The starting design was a 65-residue minibinder directed at eukaryotic translation initiation factor 4E from Paramecium. All structures were computed, and every gain or loss in binding described here is a prediction rather than a measurement.

Target sequence: MKKTIYSKLSDILSEPQKCKIFKQFNNEDNTDAQIEAIQIFKNDIKPWWEDDNNKNGGEIQFDISTQYYAVYDSIYQDLLLQIVGQATEQLRHINGLRVLDKINAKQGNRIRIELWMDIDPKDQDESISKLIDWIDNTLKRHKIDIDQNLFNKVSHKK

Starting design: MKEKYDFFDEKDIQKEYKKTKKEYKKTKDKKDKKNLQDRLAFLSFILLLFSISGDGDPQVIIKKR

The binder met the target through three segments. Its second strand ran along target residues E36 to F41, hydrogen-bonding backbone to backbone. Its second helix laid F45, L48, L49 and I52 against a target helix bearing Y76, Q77, L80, L81 and V84. Near its N terminus, K2, Y5 and F7 gathered around the target loop containing P47 and W48.

Each candidate was compared with the parent sequence, the best design up to that point. Changed positions always belong to the binder.

## Candidate 1: positions 52 and 61

The changes were I to M at position 52 and I to H at position 61. I52, in the second helix, had rested on target V84. I61, in the second strand, had hydrogen-bonded to target Q39 and packed against Q39, F41 and P47.

In complex with the target, this variant was predicted to lose much affinity. It could not be placed reliably, so its contacts were unknown. A polar histidine may suit the F41 and P47 surface poorly, but the methionine could also have been responsible.

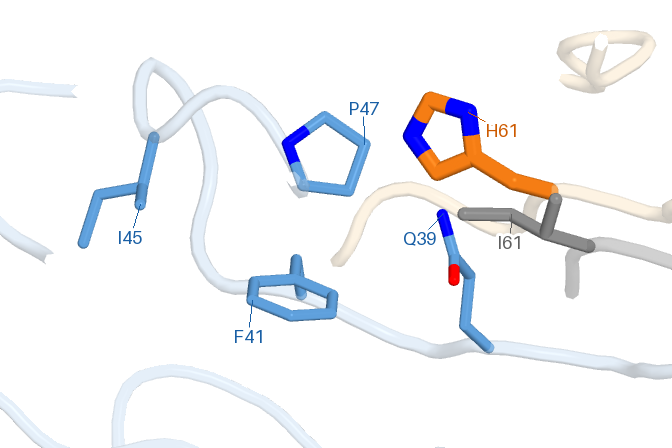
I to H at position 61 near target Q39, F41, I45 and P47, with the old side chain gray, the new one orange and target residues blue. Only one of the repeated predictions is pictured each time, with dashes for its possible hydrogen bonds; some don't hold up in repeat predictions, and the text doesn't count them.

## Candidate 2: positions 5 and 63

This candidate combined Y to I at position 5 with K to I at position 63. Y5, in the first strand, had lain against target P47 and W48. K63, in the second, had paired with the backbone of target E36 and A37 and formed a salt bridge to E36, although it sat near the positive R98.

The modelled interface was likely far worse than the parent's. I5 found no stable partner, while I63 kept the backbone pairing and packed on target A37 and Q39. The binder shifted, and its K2 left target W48. Removing the aromatic ring, the salt bridge or both probably accounted for the decline.

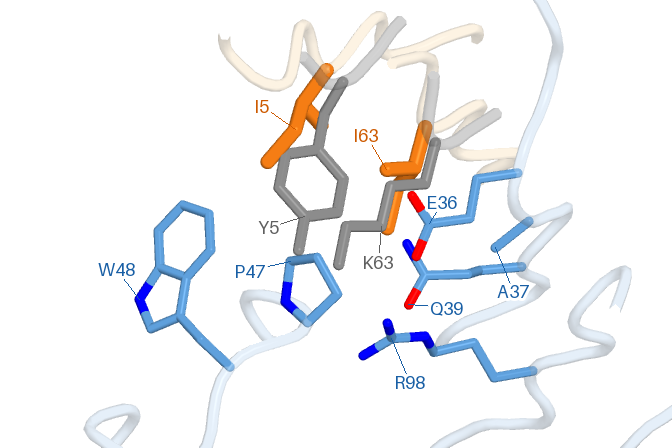
K to I at position 63 and Y to I at position 5, with target E36, A37, Q39, P47, W48 and R98.

## Candidate 3: positions 8 and 29

F to K at position 8 was paired with D to K at position 29. F8, in the first strand, had packed against target F25, whereas the loop residue D29 had no lasting contact.

Together they made for a much worse predicted binder. Neither lysine engaged the target, the pose moved, and binder F42 lost target I21. Replacing an aromatic contact with a charge was a plausible cause, though it was not tested alone.

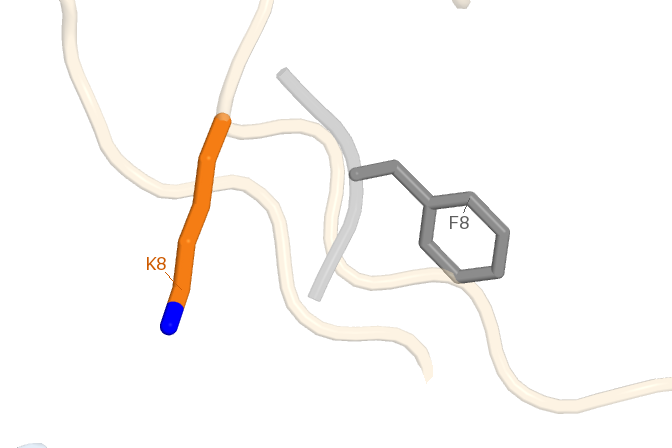
F to K at position 8, with the old binder laid onto the new pose and no target residue near enough to draw.

## Candidate 4: positions 13 and 48

The changes were I to L at position 13 and L to R at position 48. I13, in the first helix, had no regular contact with the target, while L48, in the second, had packed on target L81.

The computed effect on binding was strongly detrimental. L13 reached target I35 and R48 formed a salt bridge with target D73, but the binder shifted and lost hydrogen bonds to the backbone of target K42 and N43. The new contacts apparently did not compensate for this displacement, which could have come from either change.

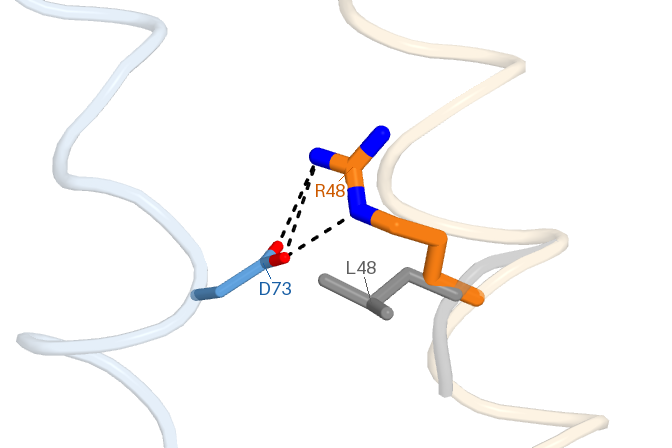
L to R at position 48 beside target D73, with the old binder laid onto the new pose.

## Candidate 5: positions 41 and 57

This candidate carried A to E at position 41 and D to A at position 57. A41, in the second helix, had touched target Y6. D57, in the loop before the second strand, had made a backbone hydrogen bond with target N43.

The variant was predicted to enhance affinity and became the parent sequence. E41 formed a salt bridge with target K20, and A57 kept the backbone bond, although binder F42 lost its packing on target I21. The new charge pair may have helped, as may removing an acid near target D44; the two contributions were not separated.

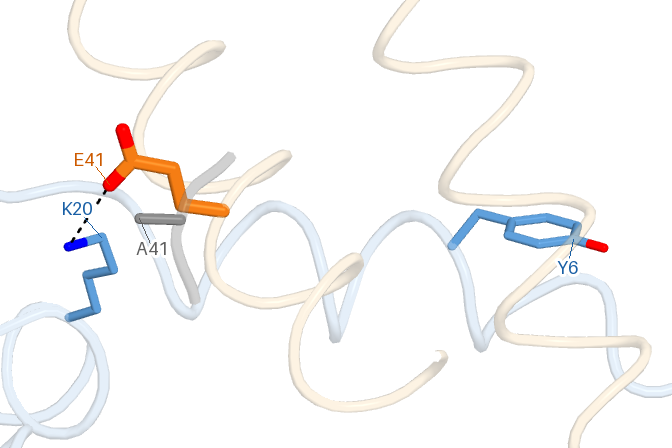
A to E at position 41, with target Y6 and K20.

## Candidate 6: position 64

The only change was K to V at position 64, in the second strand, where the lysine had grazed target Q34, I35 and E36.

The predicted interface was likely worse than that of the parent sequence. V64 packed on target I35, but the pose shifted, with binder R65 losing its packing on target Q34 and binder K2 leaving W48. A long, positive side chain may fit this partly acidic stretch better than a short, branched one.

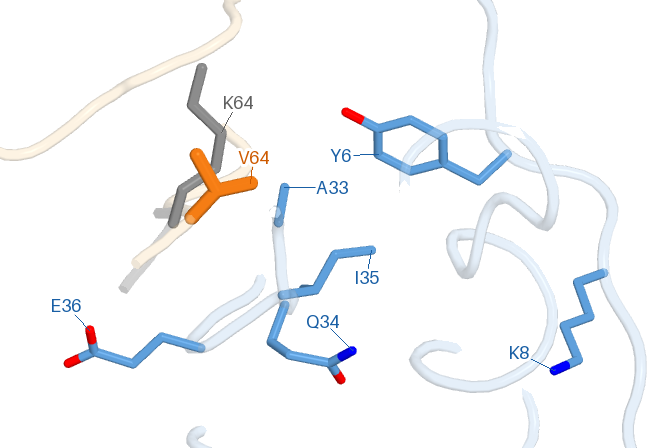
K to V at position 64, with target A33, Q34, I35 and E36.

## Candidate 7: positions 9 and 42

D to N at position 9 accompanied F to D at position 42. The loop residue D9 had no stable target contact, and F42, in the second helix, had only brushed target Y76.

The pair made for a worse binder in the prediction. N9 remained unengaged and D42 lay marginally against target K20. The contacts explained little, though a carboxylate may be costly among nearby nonpolar target residues such as L9 and I12.

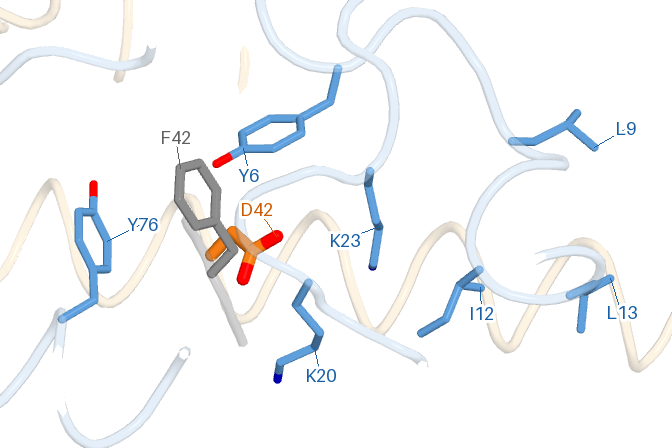
F to D at position 42, with target L9, I12, L13, K20 and Y76.

## Candidate 8: positions 2 and 62

The changes were K to Y at position 2 and I to V at position 62. K2 had rested on target W48, and I62, in the second strand, on target I35 and I38.

The expected effect on binding was about neutral, and the parent was retained. Y2 did not hold W48, but binder M1 moved onto it, perhaps compensating. The smaller V62 kept only I35, suggesting that this site tolerated some loss of bulk.

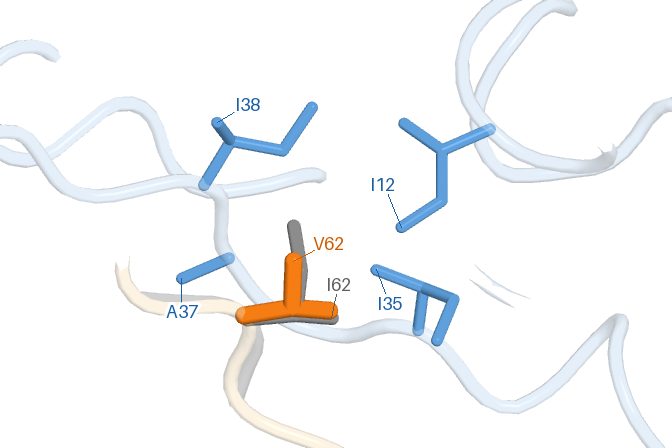
I to V at position 62, with target I12, I35, A37 and I38.

## Candidate 9: position 59

This candidate had Q to N at position 59, in the second strand. Q59 had paired with the backbone of target F41, packed on F41 and N43, and hydrogen-bonded to the backbone of K42 and I45.

The change was predicted to reduce affinity. N59 kept the strand pairing and bonded to target N43, but lost the packing and the bonds to K42 and I45. Asparagine offers the same amide on a chain one carbon shorter, which probably left it out of reach of those backbone groups.

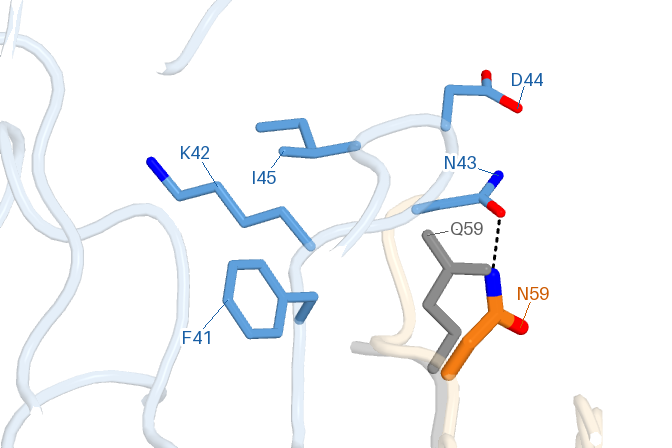
Q to N at position 59, with target F41, K42, N43, D44 and I45.

## Candidate 10: position 58

The change was P to L at position 58, at the start of the second strand, where proline had packed on target I40.

The modelled interface was likely better than the parent's, and this candidate became the parent sequence, keeping E41 and A57. L58 made only light contact with target I40 through N43 and with V84. However, the pose shifted and the backbone of binder G56 gained a hydrogen bond to target N43. Removing the rigid proline ring may have let the adjoining loop settle closer to the target.

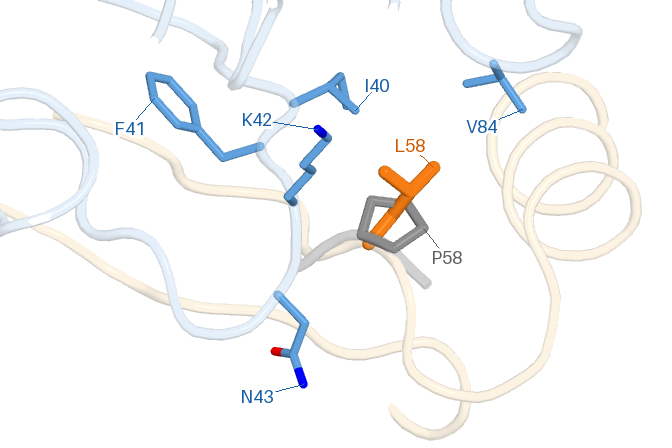
P to L at position 58, with target I40, F41, K42, N43 and V84.

## Candidate 11: positions 42 and 49

F to R at position 42 was combined with L to F at position 49, both in the second helix. F42 had lightly touched target I21 and Y76, and L49 had packed against target L80, L81 and V84.

These changes made for a far worse predicted binder. R42 bonded to the backbone of target K20 and packed on K20, I21 and Q24, while F49 kept L80 and L81 but not V84. In the shifted pose, binder F45 lost target L80 and L81, and binder L48 lost L81. Either larger side chain could have pried the helix from its hydrophobic seat.

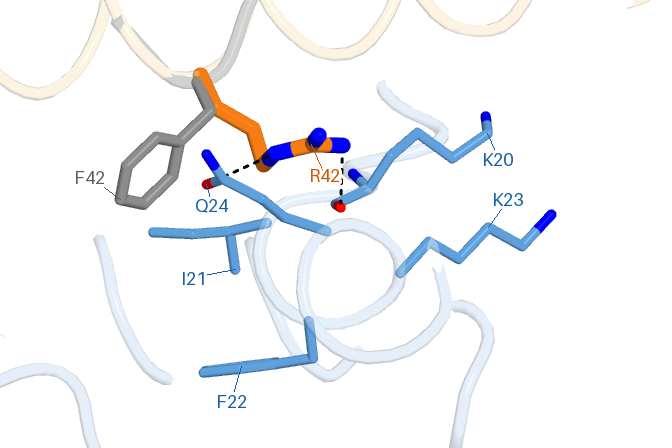
F to R at position 42 near target K20, I21 and Q24, with the old binder laid onto the new pose.

## Candidate 12: position 31

The change was K to I at position 31, early in the second helix, where the lysine had no persistent target contact.

The computed effect on binding was roughly neutral, and the change was not kept. I31 was likewise unengaged, as would suit a site outside the interface. Binder L48 lost its contact with target L81, at no evident cost.

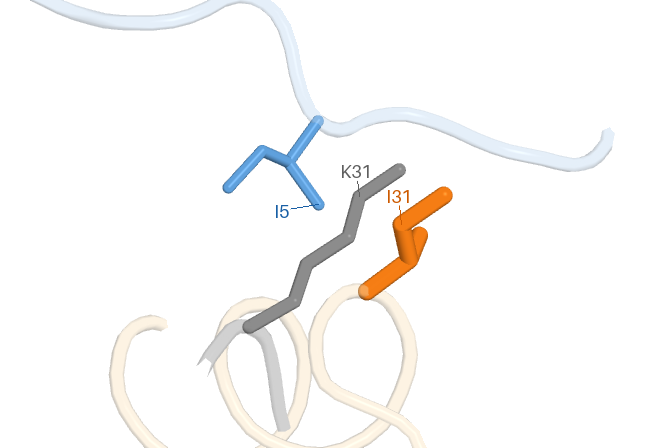
K to I at position 31, with target I5.

## Candidate 13: positions 59 and 64

Q to N at position 59 and K to V at position 64 were now tried together. In the current parent, Q59 still bonded to the backbone of target K42 and I45, and K64 still skimmed target Q34 to E36.

The variant was predicted to reduce affinity, as each change had separately. N59 again traded those bonds for one to target N43, V64 packed on target I35, and binder I61 lost its packing on target Q39. The added nonpolar contact apparently did not make up for the losses.

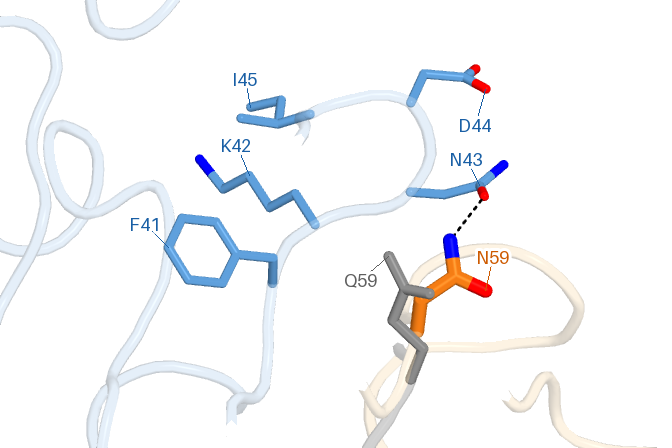
Q to N at position 59 in the double variant, with target F41 through I45.

## Candidate 14: positions 51 and 64

This candidate joined S to Y at position 51 with K to V at position 64. S51, in the second helix, had no regular target partner, and K64 lay lightly against target Q34, I35 and E36.

Its predicted interface was likely worse than the parent's. Y51 made no lasting contact and V64 again packed on target I35. Binder L48 lost target L81, and binder R65 lost its bond to the backbone of target D101. Valine was the likelier cause, having been unfavorable alone.

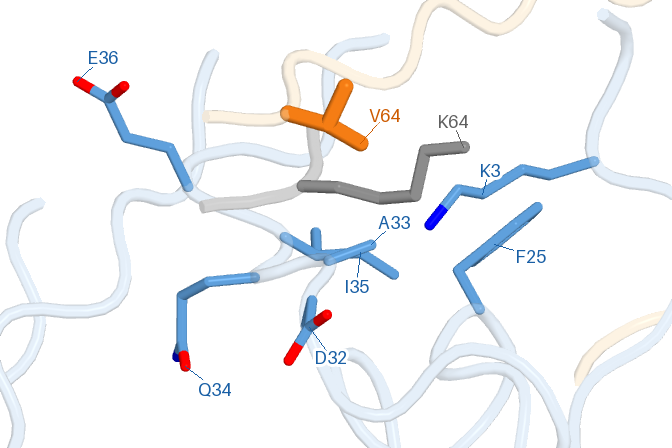
K to V at position 64, with target D32, A33, Q34, I35 and E36.

## Candidate 15: position 65

The change was R to K at position 65, the C terminus. R65 had paired with the backbone of target Q34, packed on Q34 and E36, and held target D101 through a salt bridge and a hydrogen bond to its backbone.

This made for an essentially unchanged predicted binder, and the parent stood. K65 kept the Q34 and E36 contacts and added I35, but did not engage D101. The link to D101 therefore appeared dispensable, at least with a positive side chain still present.

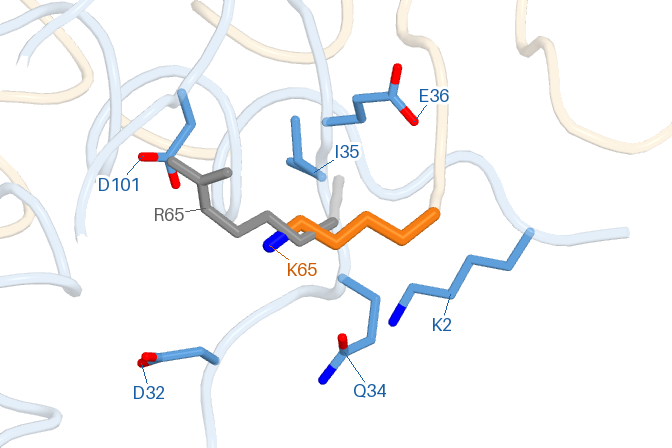
R to K at position 65, with target Q34, I35, E36 and D101.

## Candidate 16: position 62

This candidate had I to Y at position 62, where isoleucine had packed against target F25, I35 and I38.

The modelled effect on binding was about neutral, so isoleucine stayed. Y62 kept I35 and I38 but not F25, and the binder also lost the contact of its L48 with target L81 and the bond from its R65 to the target D101 backbone. Along with the earlier valine, this suggested a site that accepts largely nonpolar side chains of varied size.

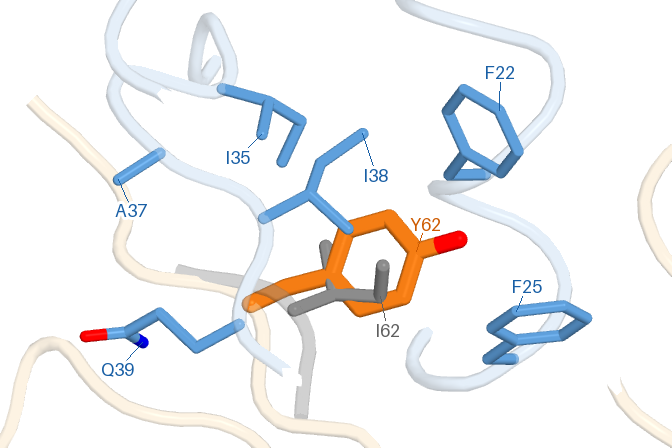
I to Y at position 62, with target F22, F25, I35, A37, I38 and Q39.

## Candidate 17: positions 31 and 51

K to I at position 31 was combined with S to Y at position 51. Neither original residue had a stable contact with the target.

The variant was predicted to be about neutral for affinity and was not carried forward. Neither new side chain engaged the target, and binder L48 again lost target L81. The apparent tolerance of Y51 supported V64 as the cause of the decline in candidate 14.

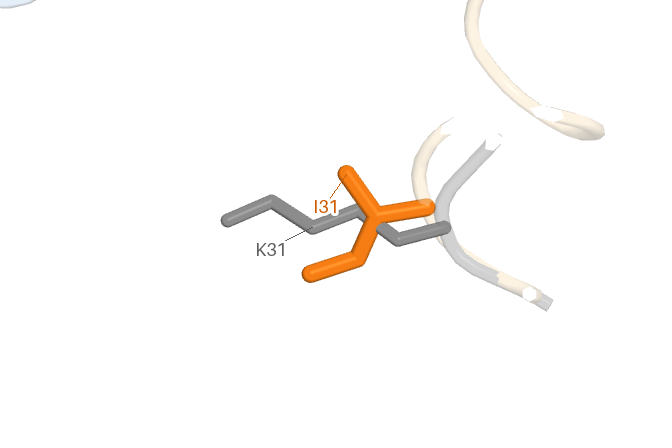
K to I at position 31, with no target residue close enough to be drawn.

## Candidate 18: position 42

The change was F to L at position 42, where the ring had made only slight contact with target I21 and Y76.

The computed interface was likely equal to that of the parent sequence, which was retained. L42 packed on target I21, Q24 and F25, and binder K64 gained contact with target A33, without a clear benefit. The site may prefer a nonpolar residue, although the charged replacements were each tested alongside another change.

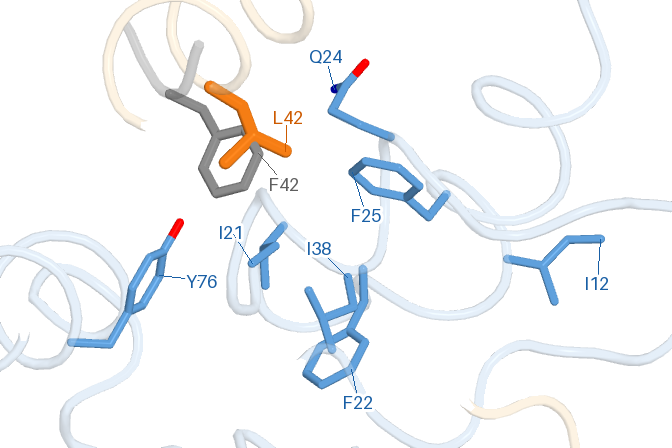
F to L at position 42, with target I21, Q24, F25 and Y76.

## The final design and what the target favored

The best design overall was candidate 10, carrying A to E at position 41, D to A at position 57 and P to L at position 58. It was predicted to bind far better than the starting design, with a confidently modelled interface in which binder E41 paired with target K8 rather than K20.

Final design: MKEKYDFFDEKDIQKEYKKTKKEYKKTKDKKDKKNLQDRLEFLSFILLLFSISGDGALQVIIKKR

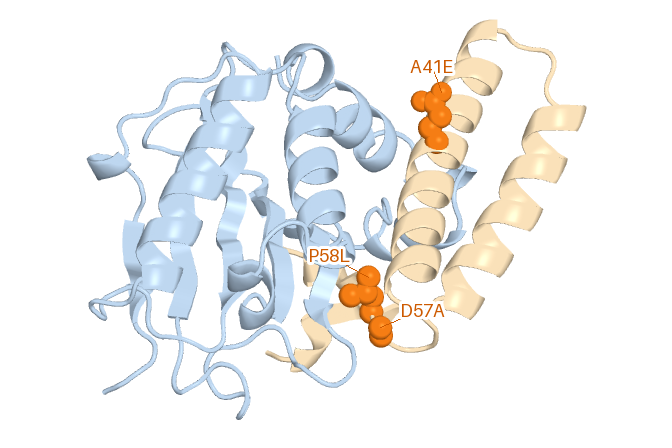
The whole final complex, with the target pale blue, the binder pale orange and the side chains that differ from the start as orange spheres.

The predictions favored a binder strand paired along target Q34 to F41. Glutamine at position 59 reached the backbone of target K42 and I45, and lysine outperformed valine at position 64. The best design also kept nonpolar residues at positions 60 and 61 against target I40, F41 and P47, and a positive K63 against target E36. Position 62 accepted isoleucine, valine or tyrosine, and position 65 either arginine or lysine. Leucine was preferred to proline at position 58, next to the loop that bonded to target N43.

On the second helix, the models favored a hydrophobic face of F45, L48, L49 and I52 against target L80, L81 and V84, with phenylalanine or leucine at position 42 and an acid at position 41 within reach of a target lysine. The aromatic Y5 and F7 covered target P47 and W48. These preferences were less certain, because most rested on paired changes, and F7 and F45, like V60, were never varied.

The predictions argued against shortening Q59 or placing valine at position 64 and, more tentatively, against putting charges at nonpolar sites, enlarging L49 or giving up Y5 and K63. Nonpolar bulk at positions 31 and 51, which lay outside the interface, brought no predicted gain.